# Designing a minibinder around a methionine on an SCP2 domain

A methionine sits in the middle of a mostly helical patch on this target, an SCP2 domain-containing protein from Alcaligenaceae. Its flexible, oily side chain lies among other nonpolar groups, with polar and charged residues nearby.

Target sequence: MEPQAMPARDMSGAQLAQRFCSRALSFSRPRLVNMDMLLRFGAHPVLVRIRDGRVASAETPAAPLPSCDVSLQASEQAWSRFWLAVPEAGWHDIFALSKRGELSIQGNLQPLMAHLQFVKDLLAIPREAQA

Starting minibinder, 77 residues: SPPSKLELQLIRLAFKFIRQAIKKYGKAAKEVRKLGKKLKKKYKKLFKEGKVSLEGISEDMEEVNKEIEKAEEKAEQ

Folding the sequences together gives this model.
């Protein structure tokens, strides 16, 4: 049996969160983006604080219901499929995931939509390299 | 089939951004105005045909944001 080449599918929510957080701290764009995003990788939350177009922090919040502008929640499997190097159609985009019922978008949609490309780029940073 | 609640919210938000950009940037927002007219026709047809989709709205919103950014840059020249 050949070894599995897609480790993100085997990752727990904590491991997915760690991959995201480690990569997010170097993410920036030359845009004045200021917002707090709550990401949930299954049961594992990460609060991402974005200031002046850079990720100022990305960490598990101390409080169970932290203040945020918008939240994106999906299962470990949904995020793992989203982060494949070449995701399947329907699993490649947060709105496709939302349409499938695999990702929940809640909160203030204005900053999300105003900075949509920034958010999509940020959410894709854990994506695997193409084999 | 009718659009979902989320689809309606995002469509309304797209047109809100368009209107705000036209008001704010005036003549520099000419391409935003053209895009707004195009999208109004597009969504009128998609509503009638029951073909509104989140993926389509997302793509259109990215185009809206791109044109608003261009309008902002032109207004600053």
């Amino acid at each position: 049996m050949e070894p599995q080449a897609m480790p993100a599918r085997d990752m727990s929510g904590a491991q997915l969160a760690q991959r995201f957080c480690s990569r997010a701290l170097s993410f920036s764009r030359p845009r004045l983006v200021n917002m707090d995003m709550l990401l949930r990788f299954g049961a594992h939350p990460v609060l991402v604080r974005i200031r002046d177009g850079r990720v100022a922090s990305a960490e598990t919040p101390a409080a169970p219901l932290p203040s945020c502008d918008v939240s994106l929640q999906a299962s470990e499997q949904a995020w793992s499929r989203f982060w494949l190097a070449v995701p399947e159609a329907g699993w490649h985009d947060i709105f496709a995931l939302s349409k499938r019922g695999e990702l929940s978008i809640q909160g203030n949609l204005q900053p999300l939509m105003a900075h949509l490309q920034f958010v999509k780029d940020l959410l894709a940073i854990p994506r695997e390299a193409q084999a | 089939s009718p659009p979902s609640k989320l689809e309606l919210q995002l469509i309304r938000l797209a047109f809100k951004f368009i209107r705000q950009a036209i008001k704010k940037y005036g003549k520099a927002a000419k391409e935003v105005r053209k895009l707004g007219k195009k999208l109004k026709k597009k969504y009128k047809k998609l509503f009638k045909e029951g073909k509104v989709s989140l993926e389509g709205i997302s793509e259109d919103m990215e185009e809206v944001n791109k044109e608003i950014e261009k309008a902002e840059e032109k207004a600053e020249q």

That methionine is the target's Met113, and the binder meets it with helices 1 and 3. Each step makes one or more substitutions in the best design so far, so the substituted residues are always the binder's. All structures and binding effects here come from computation, not measurement.

## Helix 3 and the arginine loop

Step 1 is Asn65→Asp + Glu69→Tyr. Asn65 hydrogen-bonds to the backbone of target Met113, and Glu69 forms a salt bridge with Arg31 in a target loop. Predicted affinity stands far below that of the starting design. No reliable bound arrangement emerges. Losing either polar interaction could be responsible.

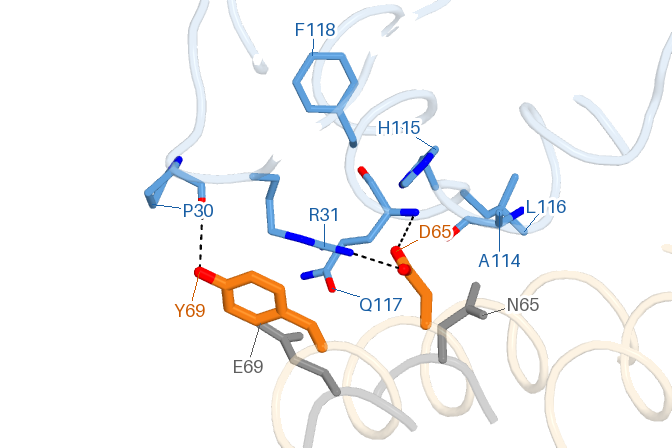
Asn65→Asp + Glu69→Tyr, with old side chains in gray, new ones in orange, and target residues including Arg31, Ala114 and His115 in blue. These views use one predicted model apiece and draw its polar contacts as dashes; the text goes by what most predictions agree on, which may be fewer bonds.

Step 2, Glu72→Arg, reverses the charge of a residue with no stable contact to the target. Binding is tentatively predicted to be unchanged. Arginine finds no lasting partner either, which probably explains the indifference, and Glu72 stays.

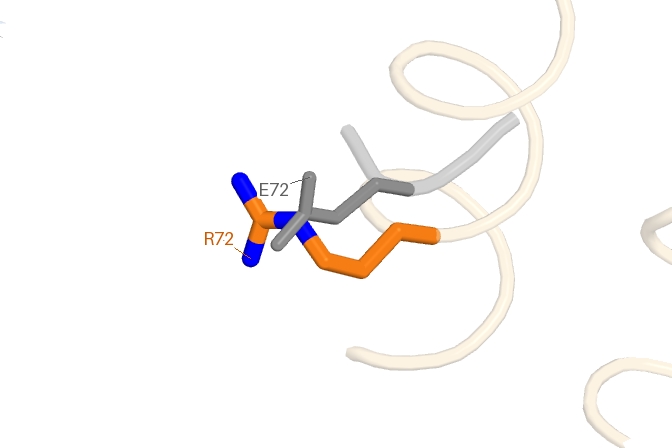
Glu72→Arg, with no target residue near enough to be drawn.

## Both helices around Met113

Step 3 is Leu10→Tyr + Glu55→Phe. Leu10, on helix 1, rests against target Phe95, Leu109 and Met113, while Glu55, on helix 3, touches target Ala96 and pairs with Lys99. Modelled binding strength seems lower than at the start. Tyr10 keeps the leucine's partners, but Phe55 lies against target Asp93 and the salt bridge is gone. Binder Lys16 also loses its hydrogen bond to target Gln110. These polar losses may account for the decline.

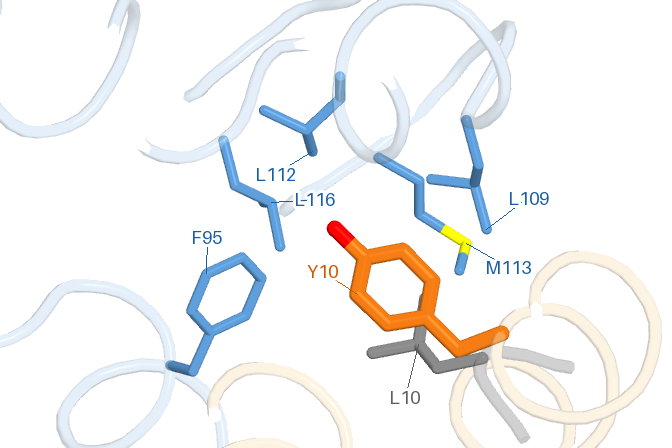
Leu10→Tyr among target Phe95, Leu109 and Met113.

Step 4, Asn65→Tyr, changes only the residue that bonds to the backbone of target Met113. Computed affinity falls far below the starting level, and the binder has no dependable placement. A bulky ring probably cannot fit where a small amide approaches the main chain.

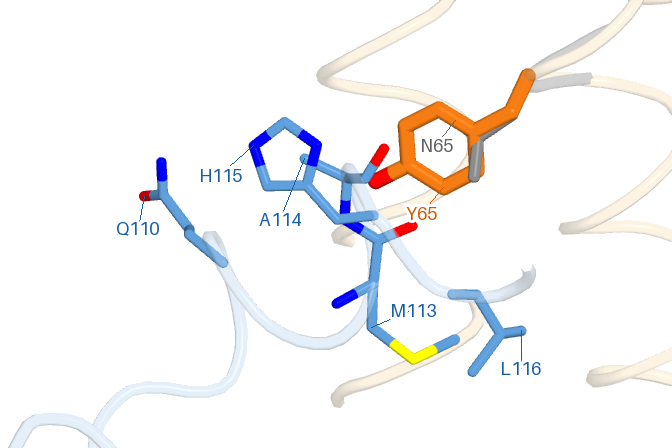
Asn65→Tyr laid onto the earlier design's pose, near target Met113, Ala114 and His115.

Step 5 is Leu6→Arg + Phe17→Tyr, both on helix 1. Leu6 touches target Leu109, and Phe17 covers target Gln110, Met113 and Ala114. Binding is predicted to be greatly reduced, with no convincing complex. Both substitutions add polarity at packing positions, so either could be at fault.

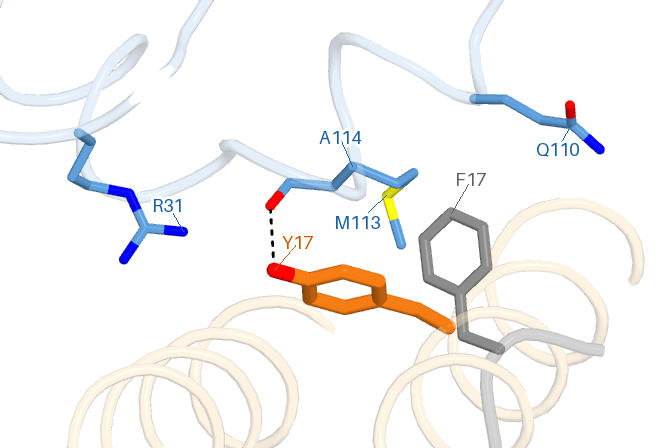
Phe17→Tyr near target Arg31, Gln110, Met113 and Ala114.

Step 6, Leu6→Ala, shortens the side chain that meets target Leu109. Expected binding strength seems far lower than for the starting design, and the binder's position becomes uncertain. Together with the arginine variant, this suggests that a sizeable nonpolar group is useful here.

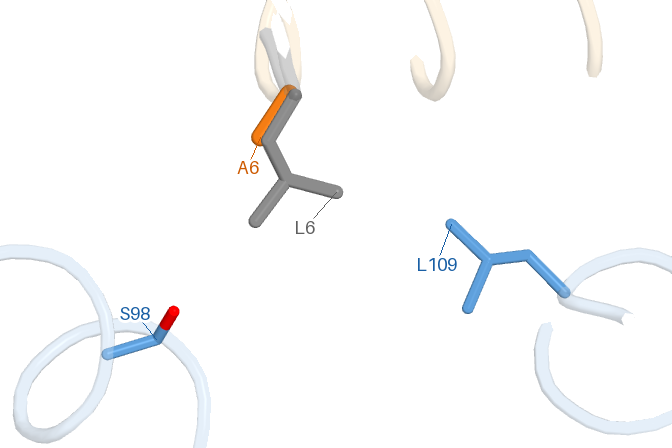
Leu6→Ala beside target Ser98 and Leu109.

Step 7, Phe17→Val, puts a small branched residue in place of the ring over target Gln110, Met113 and Ala114. Predicted affinity stands below that of the starting design. Valine reaches only Ala114, and binder Glu62 loses touch with target Leu116. Valine appears too short to cover this surface.

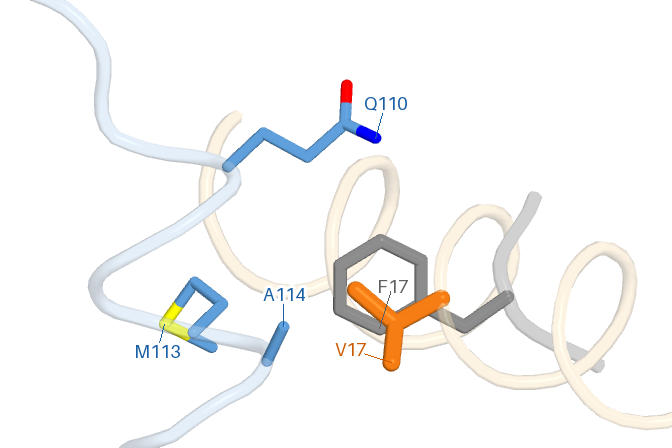
Phe17→Val facing target Gln110, Met113 and Ala114.

Step 8 is Leu54→Val + Glu55→Pro on helix 3. Leu54 lies against target Phe95 and Ser98, and Glu55 makes the salt bridge to target Lys99. Modelled binding is sharply reduced, and no trustworthy arrangement is found. Proline may disturb the helix as well as removing the charge, though valine's shorter reach could also matter.

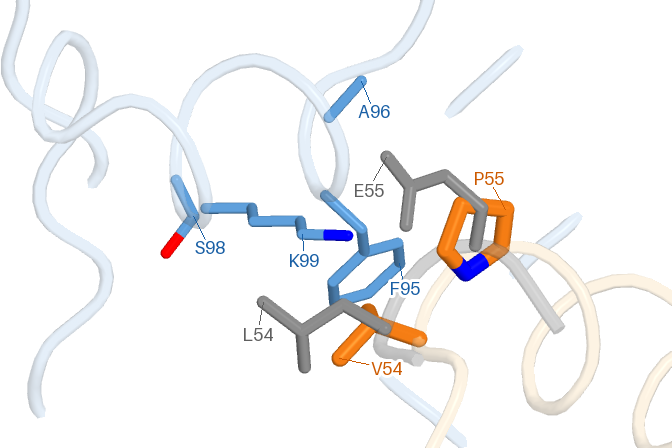
Leu54→Val + Glu55→Pro laid onto the earlier design's pose, by target Phe95, Ala96, Ser98 and Lys99.

Step 9 makes Phe17→Tyr alone, adding a hydroxyl to the ring that contacts target Gln110, Met113 and Ala114. Computed binding strength seems far lower than at the start, with no well-defined complex. The hydroxyl may lack room or a hydrogen-bond partner. This substitution would be enough to explain step 5, leaving the effect of Arg6 unknown.

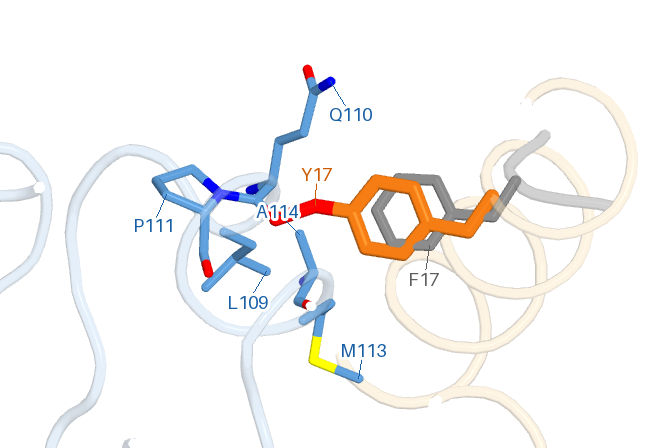
Phe17→Tyr with target Leu109, Gln110, Pro111, Met113 and Ala114.

Step 10 is Phe17→Leu + Met61→Gln. It replaces the same ring along with a helix 3 methionine that leans on target Met113 and Leu116. Predicted affinity stands far above that of the starting design, and this becomes the best design so far.

Both new residues keep their predecessors' partners. Elsewhere, binder Gln20 gains a hydrogen bond to target Gln110, and binder Asn65 gains one to the backbone of target Ala114. The new pair may let the helices settle into better hydrogen-bonding positions. Neither substitution can take the credit alone, and both are carried forward.

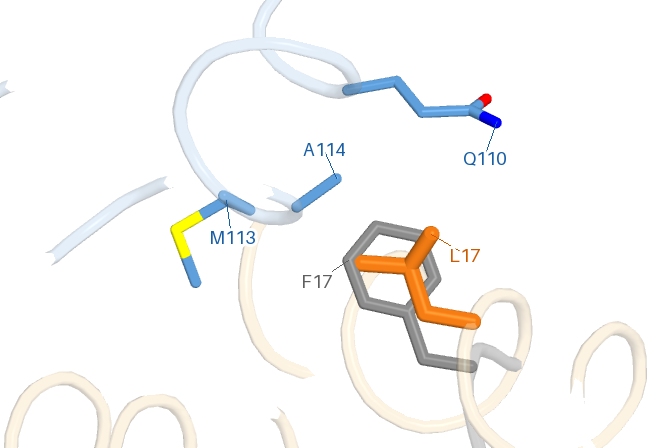
Phe17→Leu against target Gln110, Met113 and Ala114.

Step 11 is Leu17→Lys + Ser58→Ala. Leu17 now covers target Gln110, Met113 and Ala114, while Ser58 touches target Phe95 and hydrogen-bonds to Lys120. Binding is predicted to drop steeply from the best design so far, and the binder cannot be placed reliably. Burying a charge and removing the serine hydroxyl are both plausible costs.

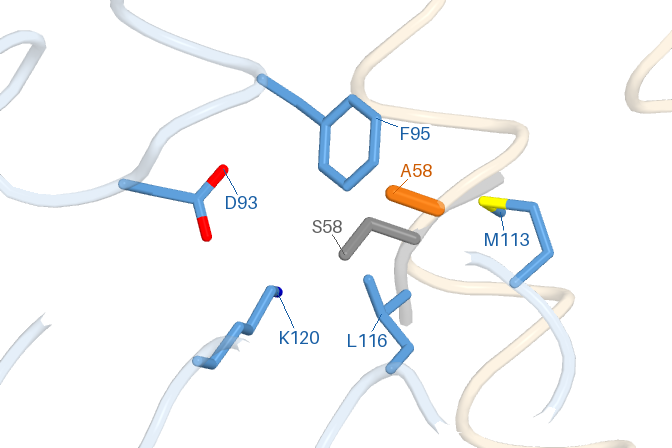
Ser58→Ala near target Phe95, Leu116 and Lys120.

Step 12 is Lys16→Ser + Leu17→Met, changing that leucine and its neighbour, which hydrogen-bonds to target Gln110. Modelled binding strength seems lower than for the best design so far. Ser16 makes no lasting contact, and Met17 touches only target Ala114. Binder Leu13 gains contact with target Met113, but binder Leu10 leaves target Phe95 and binder Gln20 loses its bond to Gln110. Helix 1 may be sitting less snugly.

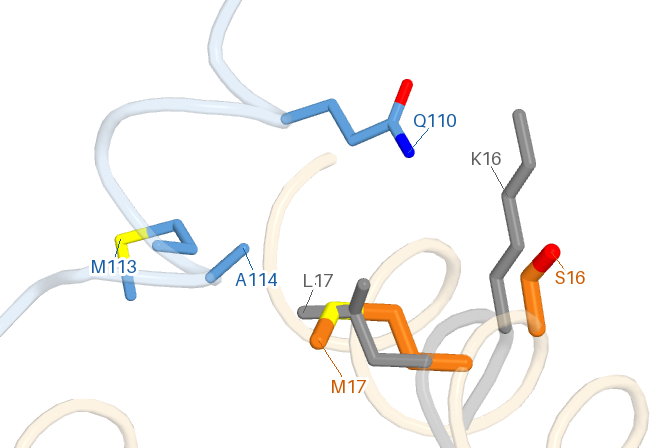
Lys16→Ser + Leu17→Met beside target Gln110, Met113 and Ala114.

Step 13 is Gln61→Asp + Glu69→Gln. Gln61 lies against target Met113 and Leu116, and Glu69 pairs with target Arg31. Expected affinity stands far below that of the best design so far, with no credible bound structure. A short, charged aspartate probably suits these oily neighbours poorly, although its effect is not isolated.

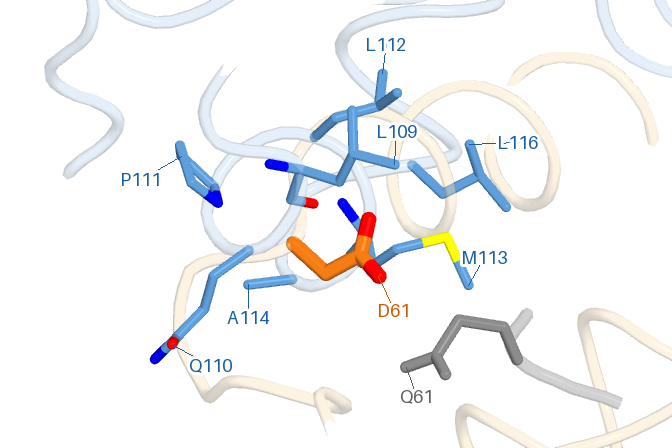
Gln61→Asp laid onto the earlier design's pose, near target Met113 and Leu116.

## Helix 1 along Leu109 and Gln110

Step 14, Leu13→Ile, moves the branch point of a side chain touching target Leu109 and Gln110. Binding is tentatively predicted to improve, making this the best design so far. Ile13 keeps those partners and also reaches target Met113, while binder Lys16 now nestles against Gln110 as well as bonding to it. Since leucine and isoleucine are the same size, the gain likely comes from shape.

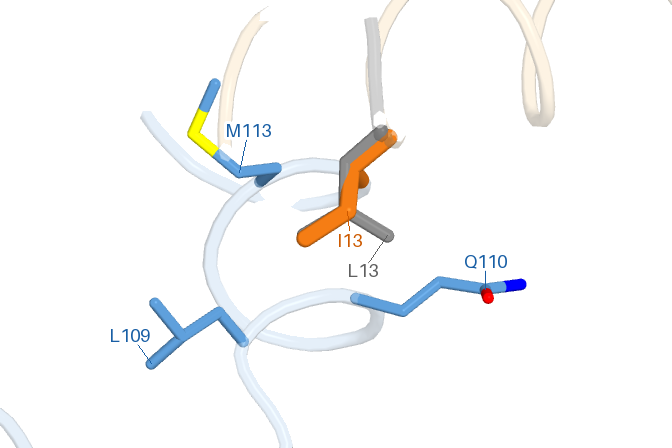
Leu13→Ile against target Leu109, Gln110 and Met113.

Step 15, Ile13→Phe, places a ring where isoleucine meets target Leu109, Gln110 and Met113. Computed binding strength seems far lower than with isoleucine. Phe13 loses Leu109, and binder Lys16 and Leu17 both lose contact with Gln110. The larger side chain may wedge this part of the helix away.

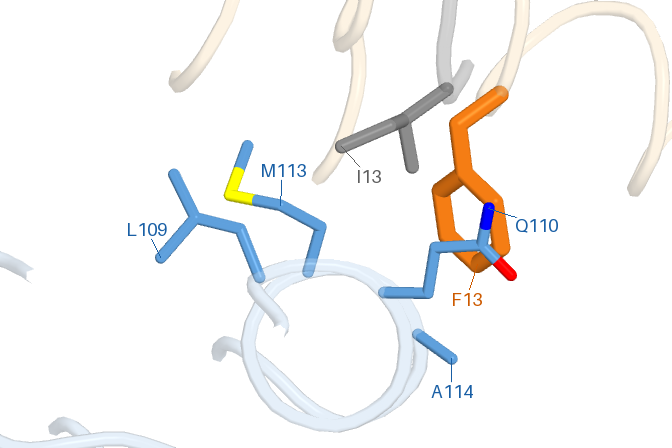
Ile13→Phe with target Leu109, Gln110, Met113 and Ala114.

## The polar rim and the central patch

Step 16 is Lys16→Ser + Glu73→Tyr. Lys16 touches and bonds to target Gln110, and in the current design Glu73 forms a salt bridge with target Arg31. Predicted affinity stands about level with the best design so far, and the pair is not kept. Neither new residue holds a steady contact, so the contacts alone do not explain the result. Perhaps water replaces these polar interactions at little cost.

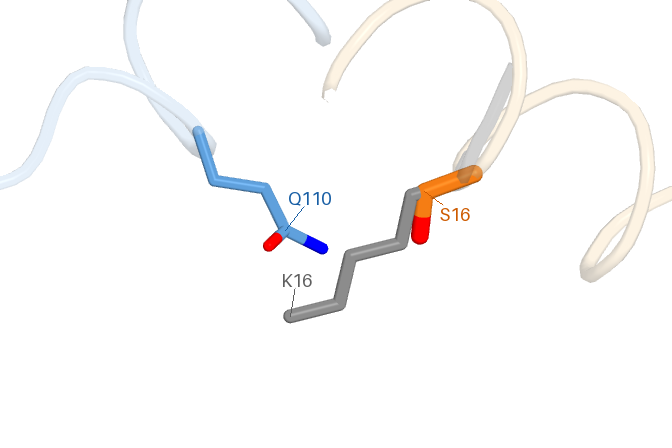
Lys16→Ser beside target Gln110.

Step 17, Glu69→Met, removes the charge from a residue that both lies against target Arg31 and forms a salt bridge with it. Modelled binding is essentially unchanged, so Glu69 stays. Methionine still rests on Arg31, suggesting that packing can stand in for this salt bridge.

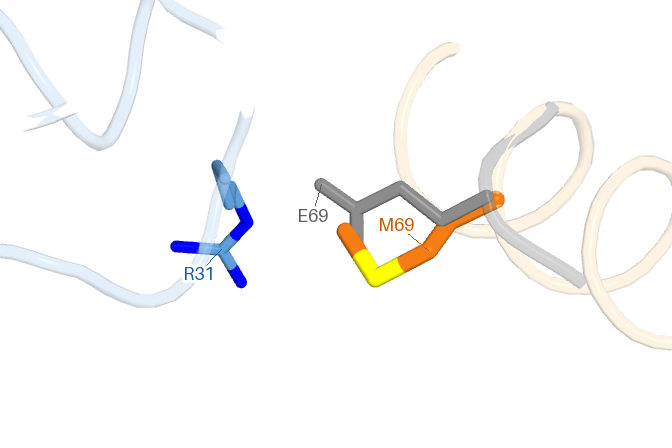
Glu69→Met beside target Arg31.

Step 18 is Leu17→Thr + Gln61→Ile. Both old residues touch target Met113, with Leu17 also on target Gln110 and Ala114, and Gln61 on target Leu116. Expected binding strength seems far lower than for the best design so far, and no reliable complex emerges. Both replacements branch close to the backbone and may fit poorly here, and threonine shares valine's short reach.

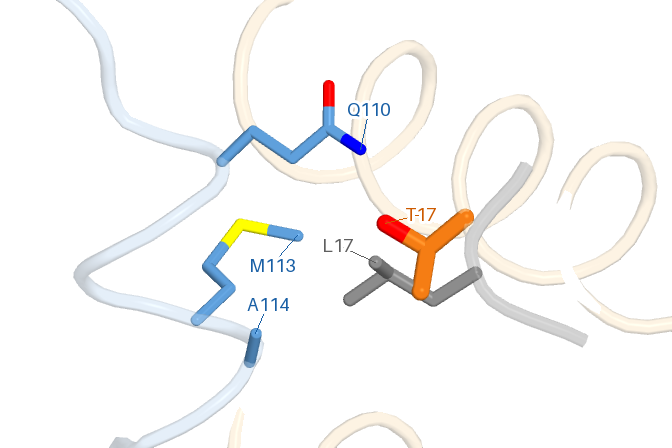
Leu17→Thr facing target Gln110, Met113 and Ala114.

Step 19 is Asn65→Arg. The asparagine now bonds to the backbone of target Met113 and Ala114 and also rests against Ala114. Predicted affinity stands far below that of the best design so far, with the binder's placement unresolved. Like aspartate and tyrosine, arginine probably cannot mimic a compact, neutral hydrogen-bond donor.

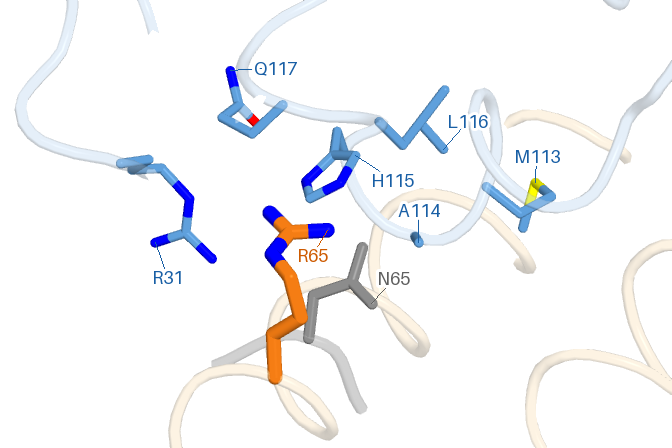
Asn65→Arg near target Arg31, Met113, Ala114 and His115.

## What this target wants

The best design overall comes from step 14 and carries Leu13→Ile + Phe17→Leu + Met61→Gln. Its interface is modelled with confidence, and its predicted binding is far better than at the start.

Final sequence: SPPSKLELQLIRIAFKLIRQAIKKYGKAAKEVRKLGKKLKKKYKKLFKEGKVSLEGISEDQEEVNKEIEKAEEKAEQ

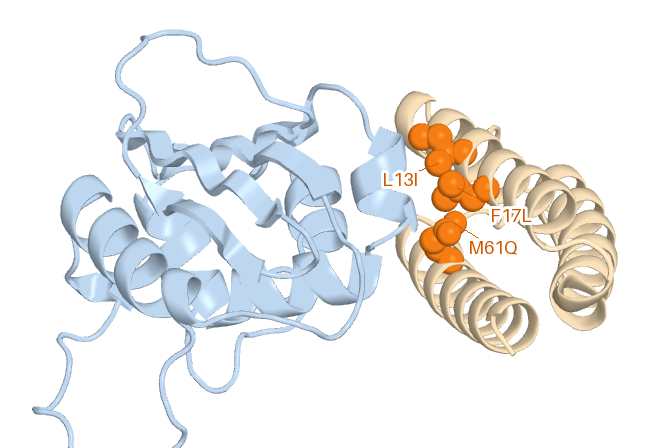
The whole final complex, with the target in pale blue, the binder in pale orange and the side chains that differ from the start as orange spheres.

The predictions favor medium-sized aliphatic side chains on binder helix 1, where Leu10, Ile13 and Leu17 gather around target Met113. Position 13 does best with isoleucine and poorly with phenylalanine. At position 17, tyrosine and valine are unfavorable, while lysine, methionine and threonine appear only in pairs that lose ground. Binder Leu6 also seems worth keeping, although it is not among the final contacts.

On binder helix 3, the predictions favor neutral amides at the centre: Gln61, introduced together with Leu17, lying against target Met113 and Leu116, and Asn65 bonding to the target backbone. Binder Leu54 and Ser58 cover target Phe95, though neither is tested alone. The charged binder residues at positions 16, 69, 72 and 73 look more forgiving.

The predicted preference is therefore for a close fit around Met113, backed by hydrogen bonds to the neighbouring main chain. Avoid adding bulk or charge at that centre, and avoid cutting short the nonpolar side chains that reach the patch.